The target is a LexA family transcriptional regulator from Citrobacter.

Target sequence: MTKLTDRQQEVLDMLISWQKQYGFPPTNQELATTLGCRSVNTITGHLRALERKGVITINRGIARGIRINTASTDSEAVELLQALLAGEENARLRAIFYLRERGIRV

Starting nanobody, numbered sequentially along its chain: EVQLVESGGGLVQAGGSLRLSCAASGSTFEDDSNRWYRQAPGKQRELVASISSRGYIFYVDSVKGRFTISRDNAENTLYLQMNSLKPEDTAVYYCKDRPGDDSDTPYWGQGTQVTVSS

Folding the sequences together gives this model.
Amino acid sequence: MTKLTDRQQEVLDMLISWQKQYGFPPTNQELATTLGCRSVNTITGHLRALERKGVITINRGIARGIRINTASTDSEAVELLQALLAGEENARLRAIFYLRERGIRV
Amino acid sequence: EVQLVESGGGLVQAGGSLRLSCAASGSTFEDDSNRWYRQAPGKQRELVASISSRGYIFYVDSVKGRFTISRDNAENTLYLQMNSLKPEDTAVYYCKDRPGDDSDTPYWGQGTQVTVSS
Repeated sequence: MTKLTDRQQEVLDMLISWQKQYGFPPTNQELATTLGCRSVNTITGHLRALERKGVITINRGIARGIRINTASTDSEAVELLQALLAGEENARLRAIFYLRERGIRV
Repeated sequence: EVQLVESGGGLVQAGGSLRLSCAASGSTFEDDSNRWYRQAPGKQRELVASISSRGYIFYVDSVKGRFTISRDNAENTLYLQMNSLKPEDTAVYYCKDRPGDDSDTPYWGQGTQVTVSS
């Protein structure tokens, strides 16, 4: 059971909503702007705390390297396939990003 | 002491509109960030819309284009205009106020019920 502060939960909620809306995660600057933070360092601190608690993974070698961890990798893949079959607006972008995170060329 | 009171909920037919209000007493919304959340029975509370202290507005995808968040700092009131309502929008709607950038003590309203019938 993972316990988040209220502000950490707000950051996570924004990450989830942003990715659903745009098909890829936000940058640290985009998060800071949307959440009203005066400094990107504040967001970096929240993201490190979320990563330490296991709710996200940060790939520091790529742009937009934040990934929200799921309970099952198969569940995420199945959801992406269902979104593609349903014709959801950003499903293709989410699928491309999902594969690139795992080192698969597309 | 800060108190937030939501109002404007009720029963409405699908396709209808409601305007929710959240009035603050004991403080002002100036320099705060404000959010609307909703919680349907048996589901987790979810973000609906936010307005940052600098006026940046964000909507979740399921309400974008149908809902409008606004704030009147002179009246200390946060609004959510809800148009083209669907049965899926049925929930208790809560307003939330976070003073400053990093406060760990947000304020919540008590919630107002919105019910959308088919």

Every structure and every effect on binding here is a computed prediction, and none has been measured.

## Design 1: positions 35, 98 and 104

We begin with three swaps in the nanobody: Arg35 to Ile in CDR1, and Arg98 to Lys and Asp104 to His in CDR3. Predicted affinity falls sharply. Originally, Arg35 forms a salt bridge with the target's Glu10 and Arg98 with its Asp6 and Glu10, while Asp104 has no consistent partner. The variant cannot be placed reliably on the target. Disrupted charge pairing is a plausible cause, though we cannot single out one swap.

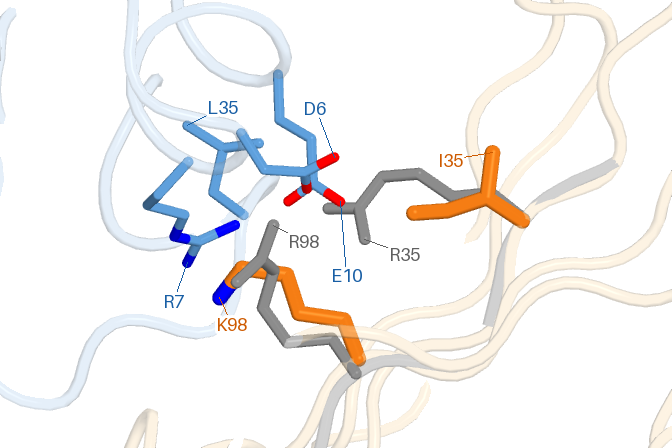
Arg98 to Lys and Arg35 to Ile, overlaid on the earlier pose, with old side chains in gray, new ones in orange and target Asp6, Arg7, Glu10 and Leu35 in blue. Throughout, dashed lines are the polar contacts of just the one model drawn; the description keeps to bonds found in a majority of the models.

## Design 2: position 58

Back on the starting nanobody, we change Phe58 to Ser in CDR2. The modelled interaction gets much weaker. The phenyl ring lies against target Met14, Ser17, Trp18, Gln21 and Thr34, and with serine no convincing complex emerges. Serine is probably too small and polar to cover this partly hydrophobic patch.

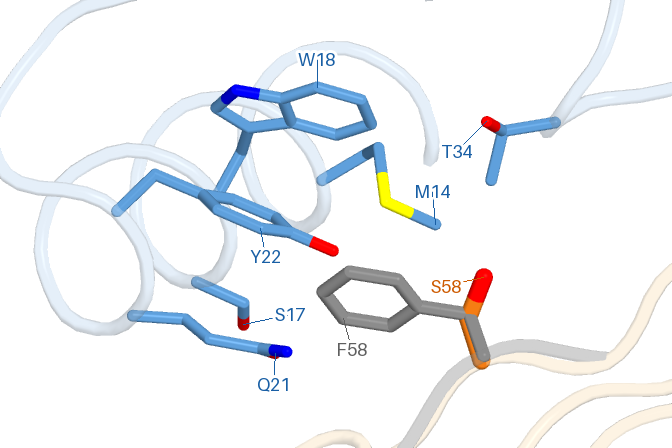
Phe58 to Ser, overlaid on the earlier pose, with target Met14, Trp18 and Thr34.

## Design 3: position 102

Next comes Asp102 to Trp in CDR3. Predicted affinity rises sharply, and this becomes the current lead. Aspartate offers only a hydrogen bond to the target's His46. Tryptophan settles among target Arg7, Val11, Leu35, Cys37, Thr42, Ile43 and His46, with a hydrogen bond to Glu10 and a backbone hydrogen bond to Arg7. The nanobody's Ser33 and Arg35 also gain hydrogen bonds to the backbone of target Leu35. The large ring appears to fill a pocket that aspartate leaves mostly empty.

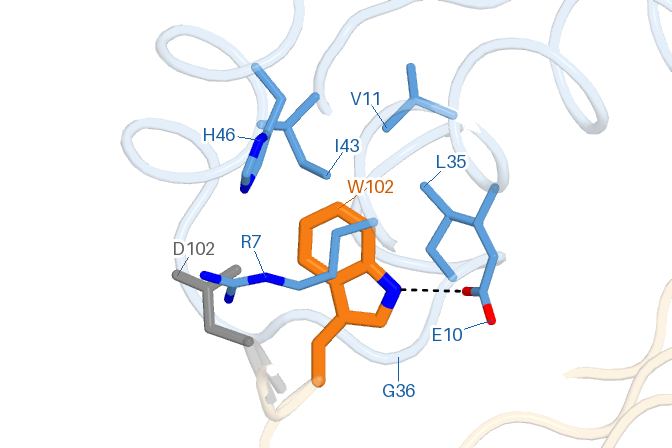
Asp102 to Trp, with the old binder overlaid on the new pose, among target Arg7, Val11, Leu35, Ile43 and His46.

## Design 4: positions 30, 56 and 106

This design has one swap in each CDR: Glu30 to Lys, Tyr56 to Val and Pro106 to Ala. It is predicted to bind more tightly, so all three join Trp102 in the current lead. Position 30 has no regular contact either way, valine keeps tyrosine's contact with target Thr33, and alanine only grazes target Asp6, where proline rested. The nanobody's Trp102 trades its hydrogen bond with target Glu10 for one with His46. These small shifts do not clearly explain the gain.

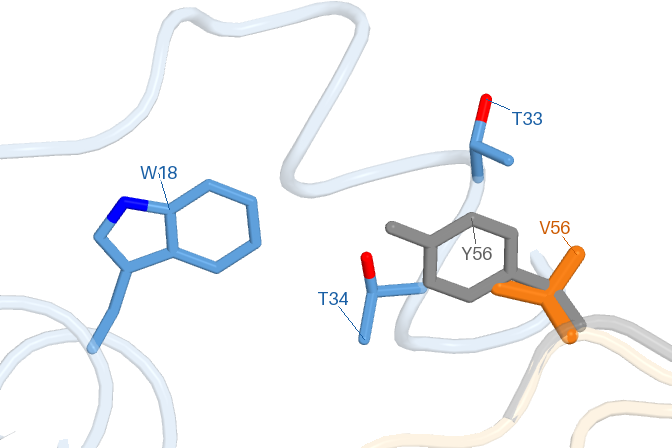
Tyr56 to Val, with target Trp18, Thr33 and Thr34.

## Design 5: positions 54, 101 and 103

Now we combine Arg54 to Tyr in CDR2 with Asp101 to Glu and Ser103 to Asp in CDR3. Predicted affinity decreases greatly. Locally, little looks amiss: tyrosine removes a positive charge near target Arg38, glutamate keeps the hydrogen bond to that residue's backbone, and position 103 loses only a faint touch on target Arg7. The cost may lie elsewhere, since the nanobody's Ser33 and Arg35 let go of target Leu35.

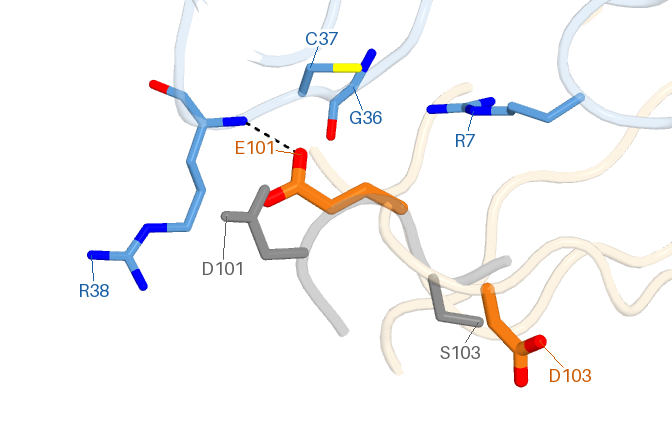
Asp101 to Glu and Ser103 to Asp, with target Arg7, Cys37 and Arg38.

## Design 6: position 33

With Ser33 to Thr in CDR1, the modelled interaction gets weaker. Serine hydrogen-bonds to the backbone of target Leu35, whereas threonine merely brushes Leu35 and Gly36. The nanobody's Arg35 loses some packing too. Threonine still has a hydroxyl, but its extra methyl may keep that group from lining up.

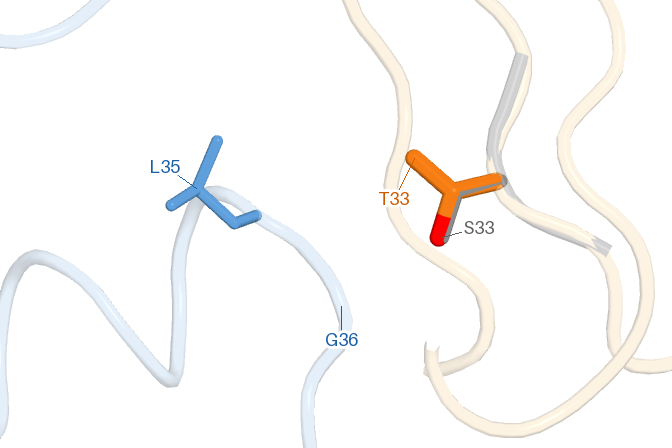
Ser33 to Thr, with the old binder overlaid on the new pose, beside target Leu35 and Gly36.

## Design 7: positions 33, 50 and 54

Here Ser33 to Asn comes with two CDR2 swaps, Ser50 to Arg and Arg54 to His. Predicted affinity falls steeply. In the current lead, Ser33 bonds to target Leu35, Ser50 skims target Met14 and Thr34, and Arg54 sits near target Arg38. The variant has no dependable binding arrangement. Larger side chains replacing the serines may crowd the interface, but their effects are not separated.

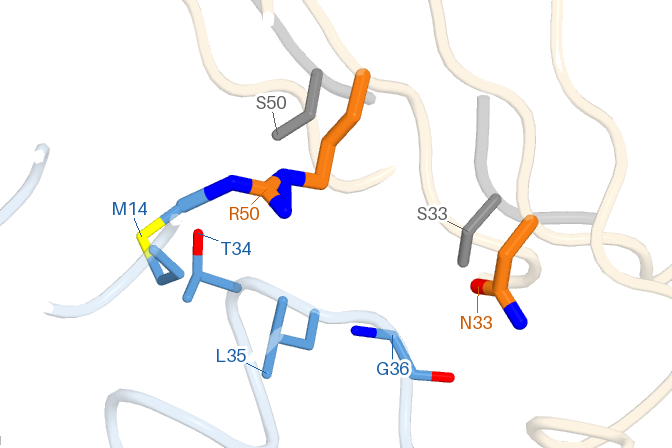
Ser50 to Arg and Ser33 to Asn, with target Met14, Thr34, Leu35 and Gly36.

## Design 8: position 102

What happens with Trp102 to Asp, which restores the starting residue? The nanobody is predicted to bind more weakly. Aspartate makes a salt bridge with target Arg7 and a hydrogen bond to His46, but gives up the packing against Val11, Leu35 and Cys37. The CDR1 hydrogen bonds to target Leu35 also disappear. Filling this pocket seems to be worth more than pairing a charge at its edge.

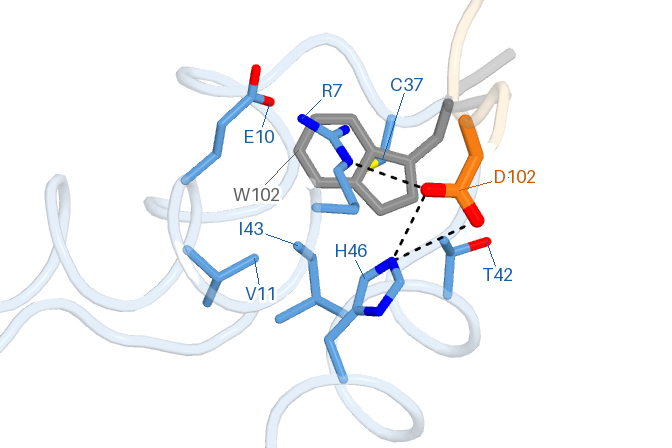
Trp102 to Asp, with target Arg7, Val11, Thr42 and His46.

## Design 9: positions 35, 50 and 59

We change Arg35 to Ser, Ser50 to Asn and Tyr59 to Arg, across CDR1 and CDR2. The result is a large decrease in predicted affinity. Serine loses arginine's salt bridge to target Glu10 and its hold on Leu35. Asparagine adds contacts with target Met14 and Thr34, and position 59 still only grazes target Gln21. Losing Arg35 is the likeliest cause, though that swap is not tested alone.

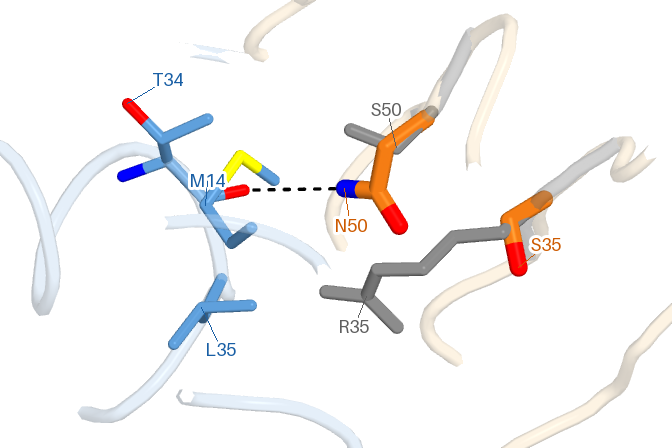
Arg35 to Ser and Ser50 to Asn, with the old binder overlaid on the new pose, near target Met14, Thr34 and Leu35.

## Design 10: position 96

The single swap is Lys96 to Trp in CDR3, and the modelled interaction gets far weaker. Lysine forms salt bridges with target Asp6 and Glu10. Tryptophan still leans on Glu10 but has no charge to offer, and the nanobody's Arg98 loses its own bridge to Asp6. This acidic patch apparently needs positive charge more than bulk.

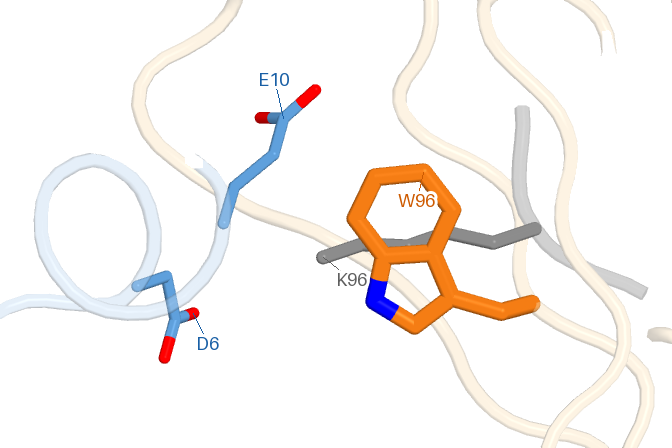
Lys96 to Trp, with target Asp6 and Glu10.

## Design 11: positions 96, 98 and 102

Three CDR3 swaps come together: Lys96 to Trp, Arg98 to Leu and Trp102 to Asp. Predicted affinity falls far below that of the current lead. The design removes the loop's positive charges facing target Asp6 and Glu10, along with the ring in the pocket, and its placement is too uncertain to describe. The swaps at 96 and 102 each hurt alone, so leucine's share is unknown.

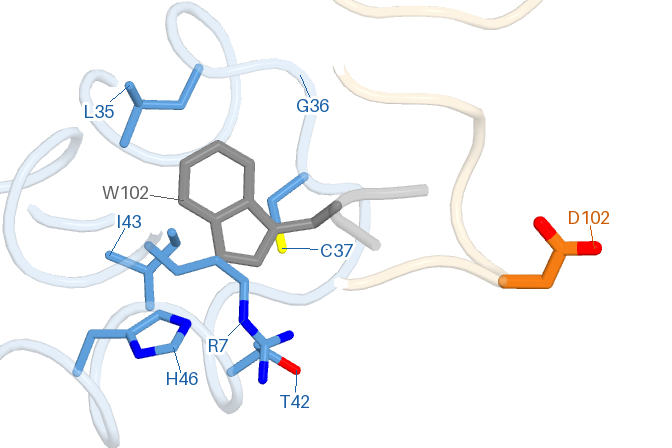
Trp102 to Asp, overlaid on the earlier pose, with target Arg7, Leu35, Cys37 and His46.

## Design 12: positions 96, 98 and 102

This time Lys96 to Trp and Trp102 to Asp accompany Arg98 to Met. The design is predicted to bind much more weakly than the current lead. Trp96 rests against target Glu10 and Met98 against target Asp6 and Arg7, while the nanobody's Asp102 finds no lasting partner. Touching the acidic residues, it seems, is a poor substitute for pairing with their charges.

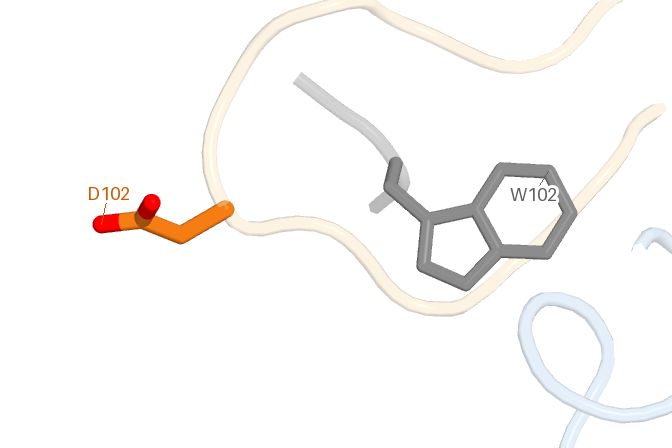
Trp102 to Asp, with the old binder overlaid on the new pose and no target residue close enough to draw.

## Design 13: position 58

We return to CDR2 with Phe58 to Ile. Predicted affinity is essentially unchanged, and the current lead keeps phenylalanine. Isoleucine holds on to target Met14 and Thr34 but no longer reaches Ser17, Trp18 or Gln21. The nanobody's Arg35 picks up contacts with Met14 and Thr34, which may compensate. Set beside serine, this suggests that hydrophobic bulk matters more here than an aromatic ring.

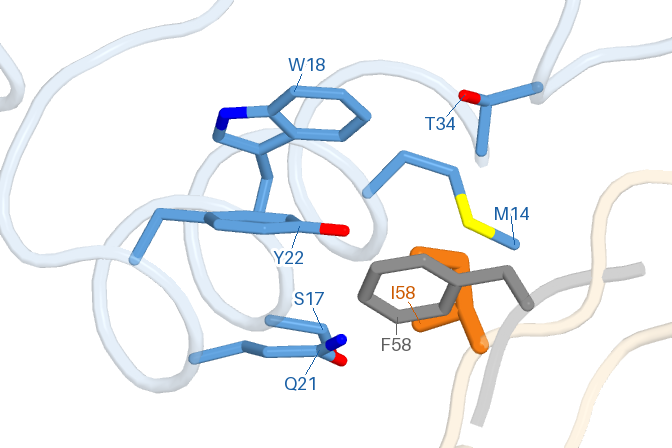
Phe58 to Ile, with target Met14, Ser17, Trp18, Gln21 and Thr34.

## Design 14: positions 35, 53 and 58

Take Arg35 to Lys in CDR1, with Ser53 to Arg and Phe58 to Met in CDR2. The modelled interaction weakens greatly. Lysine still touches target Glu10, but without arginine's salt bridge or its hydrogen bond to Leu35. The new Arg53 bonds to the backbone of target Gly36, yet brings positive charge near Arg38. Methionine retains most of phenylalanine's contacts, so suspicion falls mainly on the other two swaps.

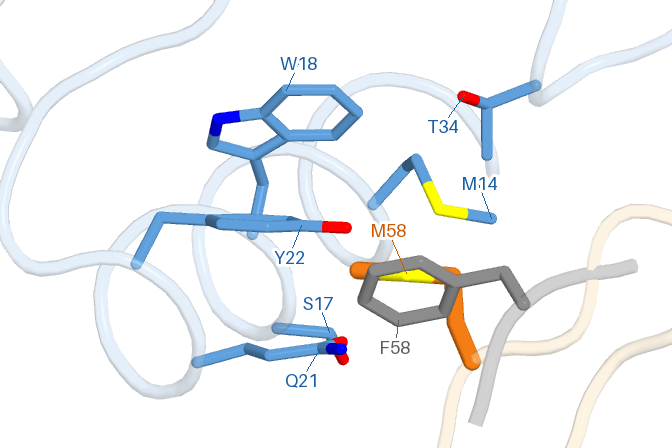
Phe58 to Met, with target Met14, Ser17, Trp18 and Thr34.

## Design 15: position 100

After Gly100 to Thr in CDR3, predicted affinity decreases. Glycine just brushes target Gly36, and threonine makes no consistent contact. Nearby, the nanobody's Trp102 loses its hydrogen bond to target His46. Glycine may allow a loop shape that seats the tryptophan well and that a branched residue resists.

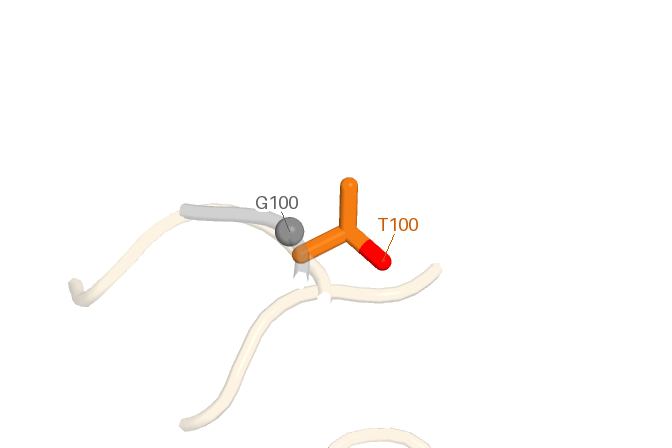
Gly100 to Thr, with no target residue close enough to draw.

## Design 16: position 59

Next is Tyr59 to Gly in CDR2. Predicted affinity increases, and glycine is carried into the current lead. Either residue makes only glancing contact with target Gln21. The gains appear in the nanobody's framework, where Tyr37 packs against and hydrogen-bonds to target Asp13, and Glu46 forms a salt bridge with target Lys20. The effect is probably indirect, perhaps letting the framework settle against the target helix.

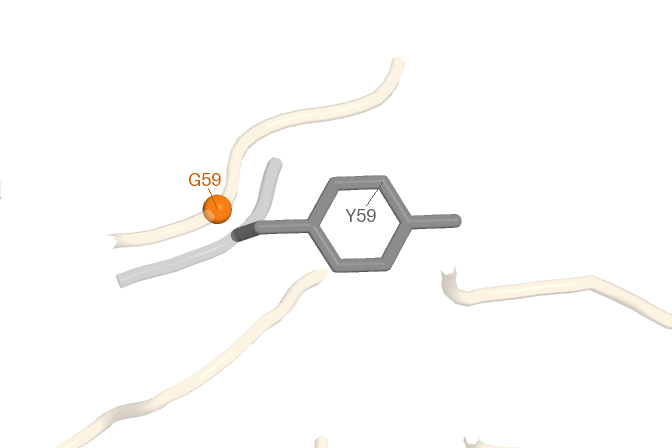
Tyr59 to Gly, with no target residue near enough to show.

## Design 17: position 98

We now change Arg98 to Phe in CDR3. This nanobody is predicted to bind far more weakly. Arginine bridges to target Asp6 and Glu10, and with phenylalanine no trustworthy complex forms. Although the arginine sits near the target's positive Arg7, its pairing with the acids seems to outweigh any repulsion.

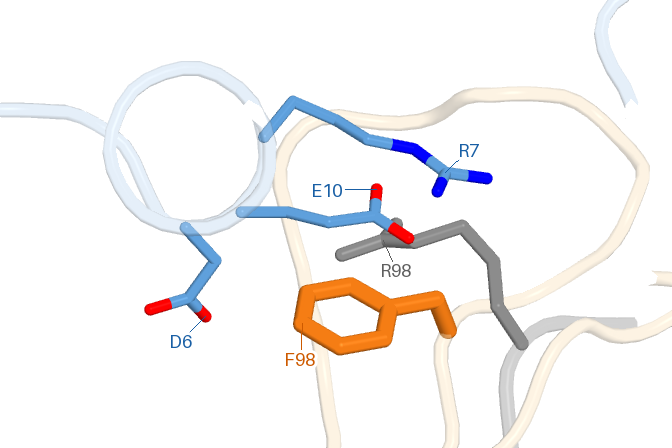
Arg98 to Phe, overlaid on the earlier pose, with target Asp6, Arg7 and Glu10.

## Design 18: position 96

Lys96 to Trp returns, now with Gly59 in place. Predicted affinity again falls sharply. Lysine's salt bridges to target Asp6 and Glu10 vanish, leaving only packing against Glu10, and the nanobody's Arg35 loses its salt bridge there too. The added framework contacts do not appear to make lysine dispensable.

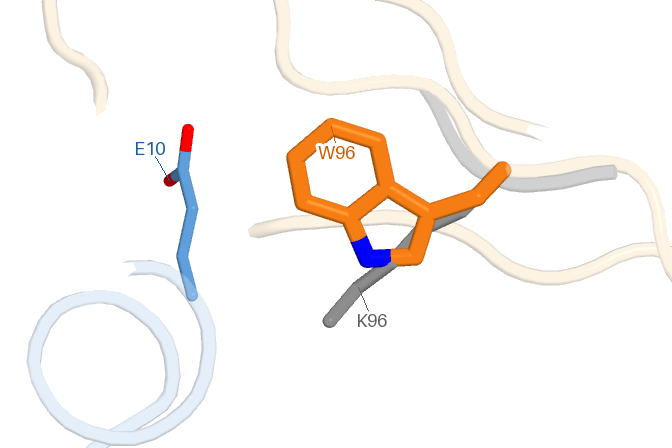
Lys96 to Trp, with the old binder overlaid on the new pose, beside target Glu10.

## Design 19: position 53

The swap here is Ser53 to Asp in CDR2. The modelled interaction stays about as strong, so serine remains. Where serine scarcely reaches target Gly36, aspartate forms a salt bridge with Arg38, and the nanobody's Tyr37 gains a hydrogen bond to target Glu10. The cost of stripping water from these groups may cancel the benefit.

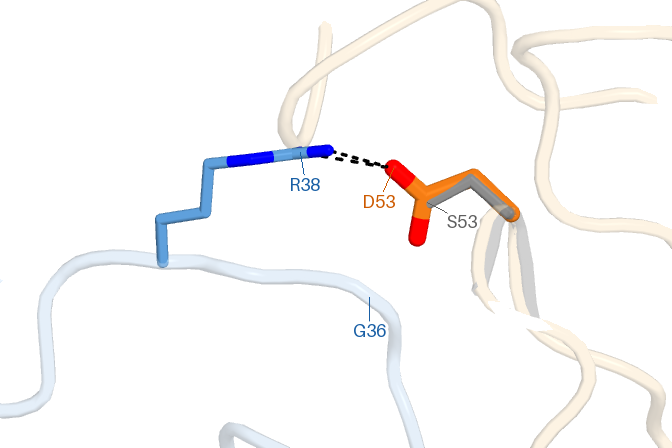
Ser53 to Asp, with the old binder overlaid on the new pose, near target Gly36 and Arg38.

## What this target wants

The best of the series is design 16, which is predicted to bind far more tightly than the start. It carries Glu30 to Lys, Tyr56 to Val, Tyr59 to Gly, Asp102 to Trp and Pro106 to Ala.

Its sequence: EVQLVESGGGLVQAGGSLRLSCAASGSTFKDDSNRWYRQAPGKQRELVASISSRGVIFGVDSVKGRFTISRDNAENTLYLQMNSLKPEDTAVYYCKDRPGDWSDTAYWGQGTQVTVSS

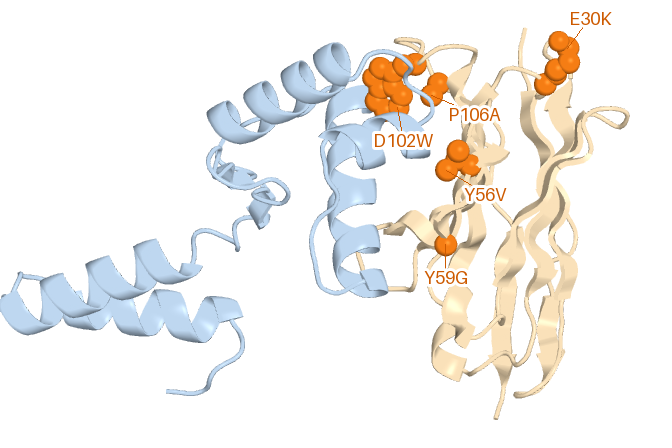
The whole final complex, with the target in pale blue, the binder in pale orange and side chains that differ from the start as orange spheres.

The predictions favor three anchors on the nanobody. The first is a positive cluster, with Lys96 and Arg98 pairing with target Asp6 and Glu10, and Arg35 joining them at Glu10, though Arg35 is only ever changed alongside other residues. The second is tryptophan at 102, in the pocket lined by target Val11, Leu35, Cys37, Ile43 and His46. The third is a sizeable hydrophobic side chain at 58, phenylalanine or isoleucine, over target Met14 and Thr34.

Around these anchors, the predictions prefer small nanobody residues: serine at 33 and glycine at 59 and 100. They argue against trading the positive cluster for hydrophobic bulk, putting serine at 58 or aspartate at 102, and introducing threonine at 33 or 100.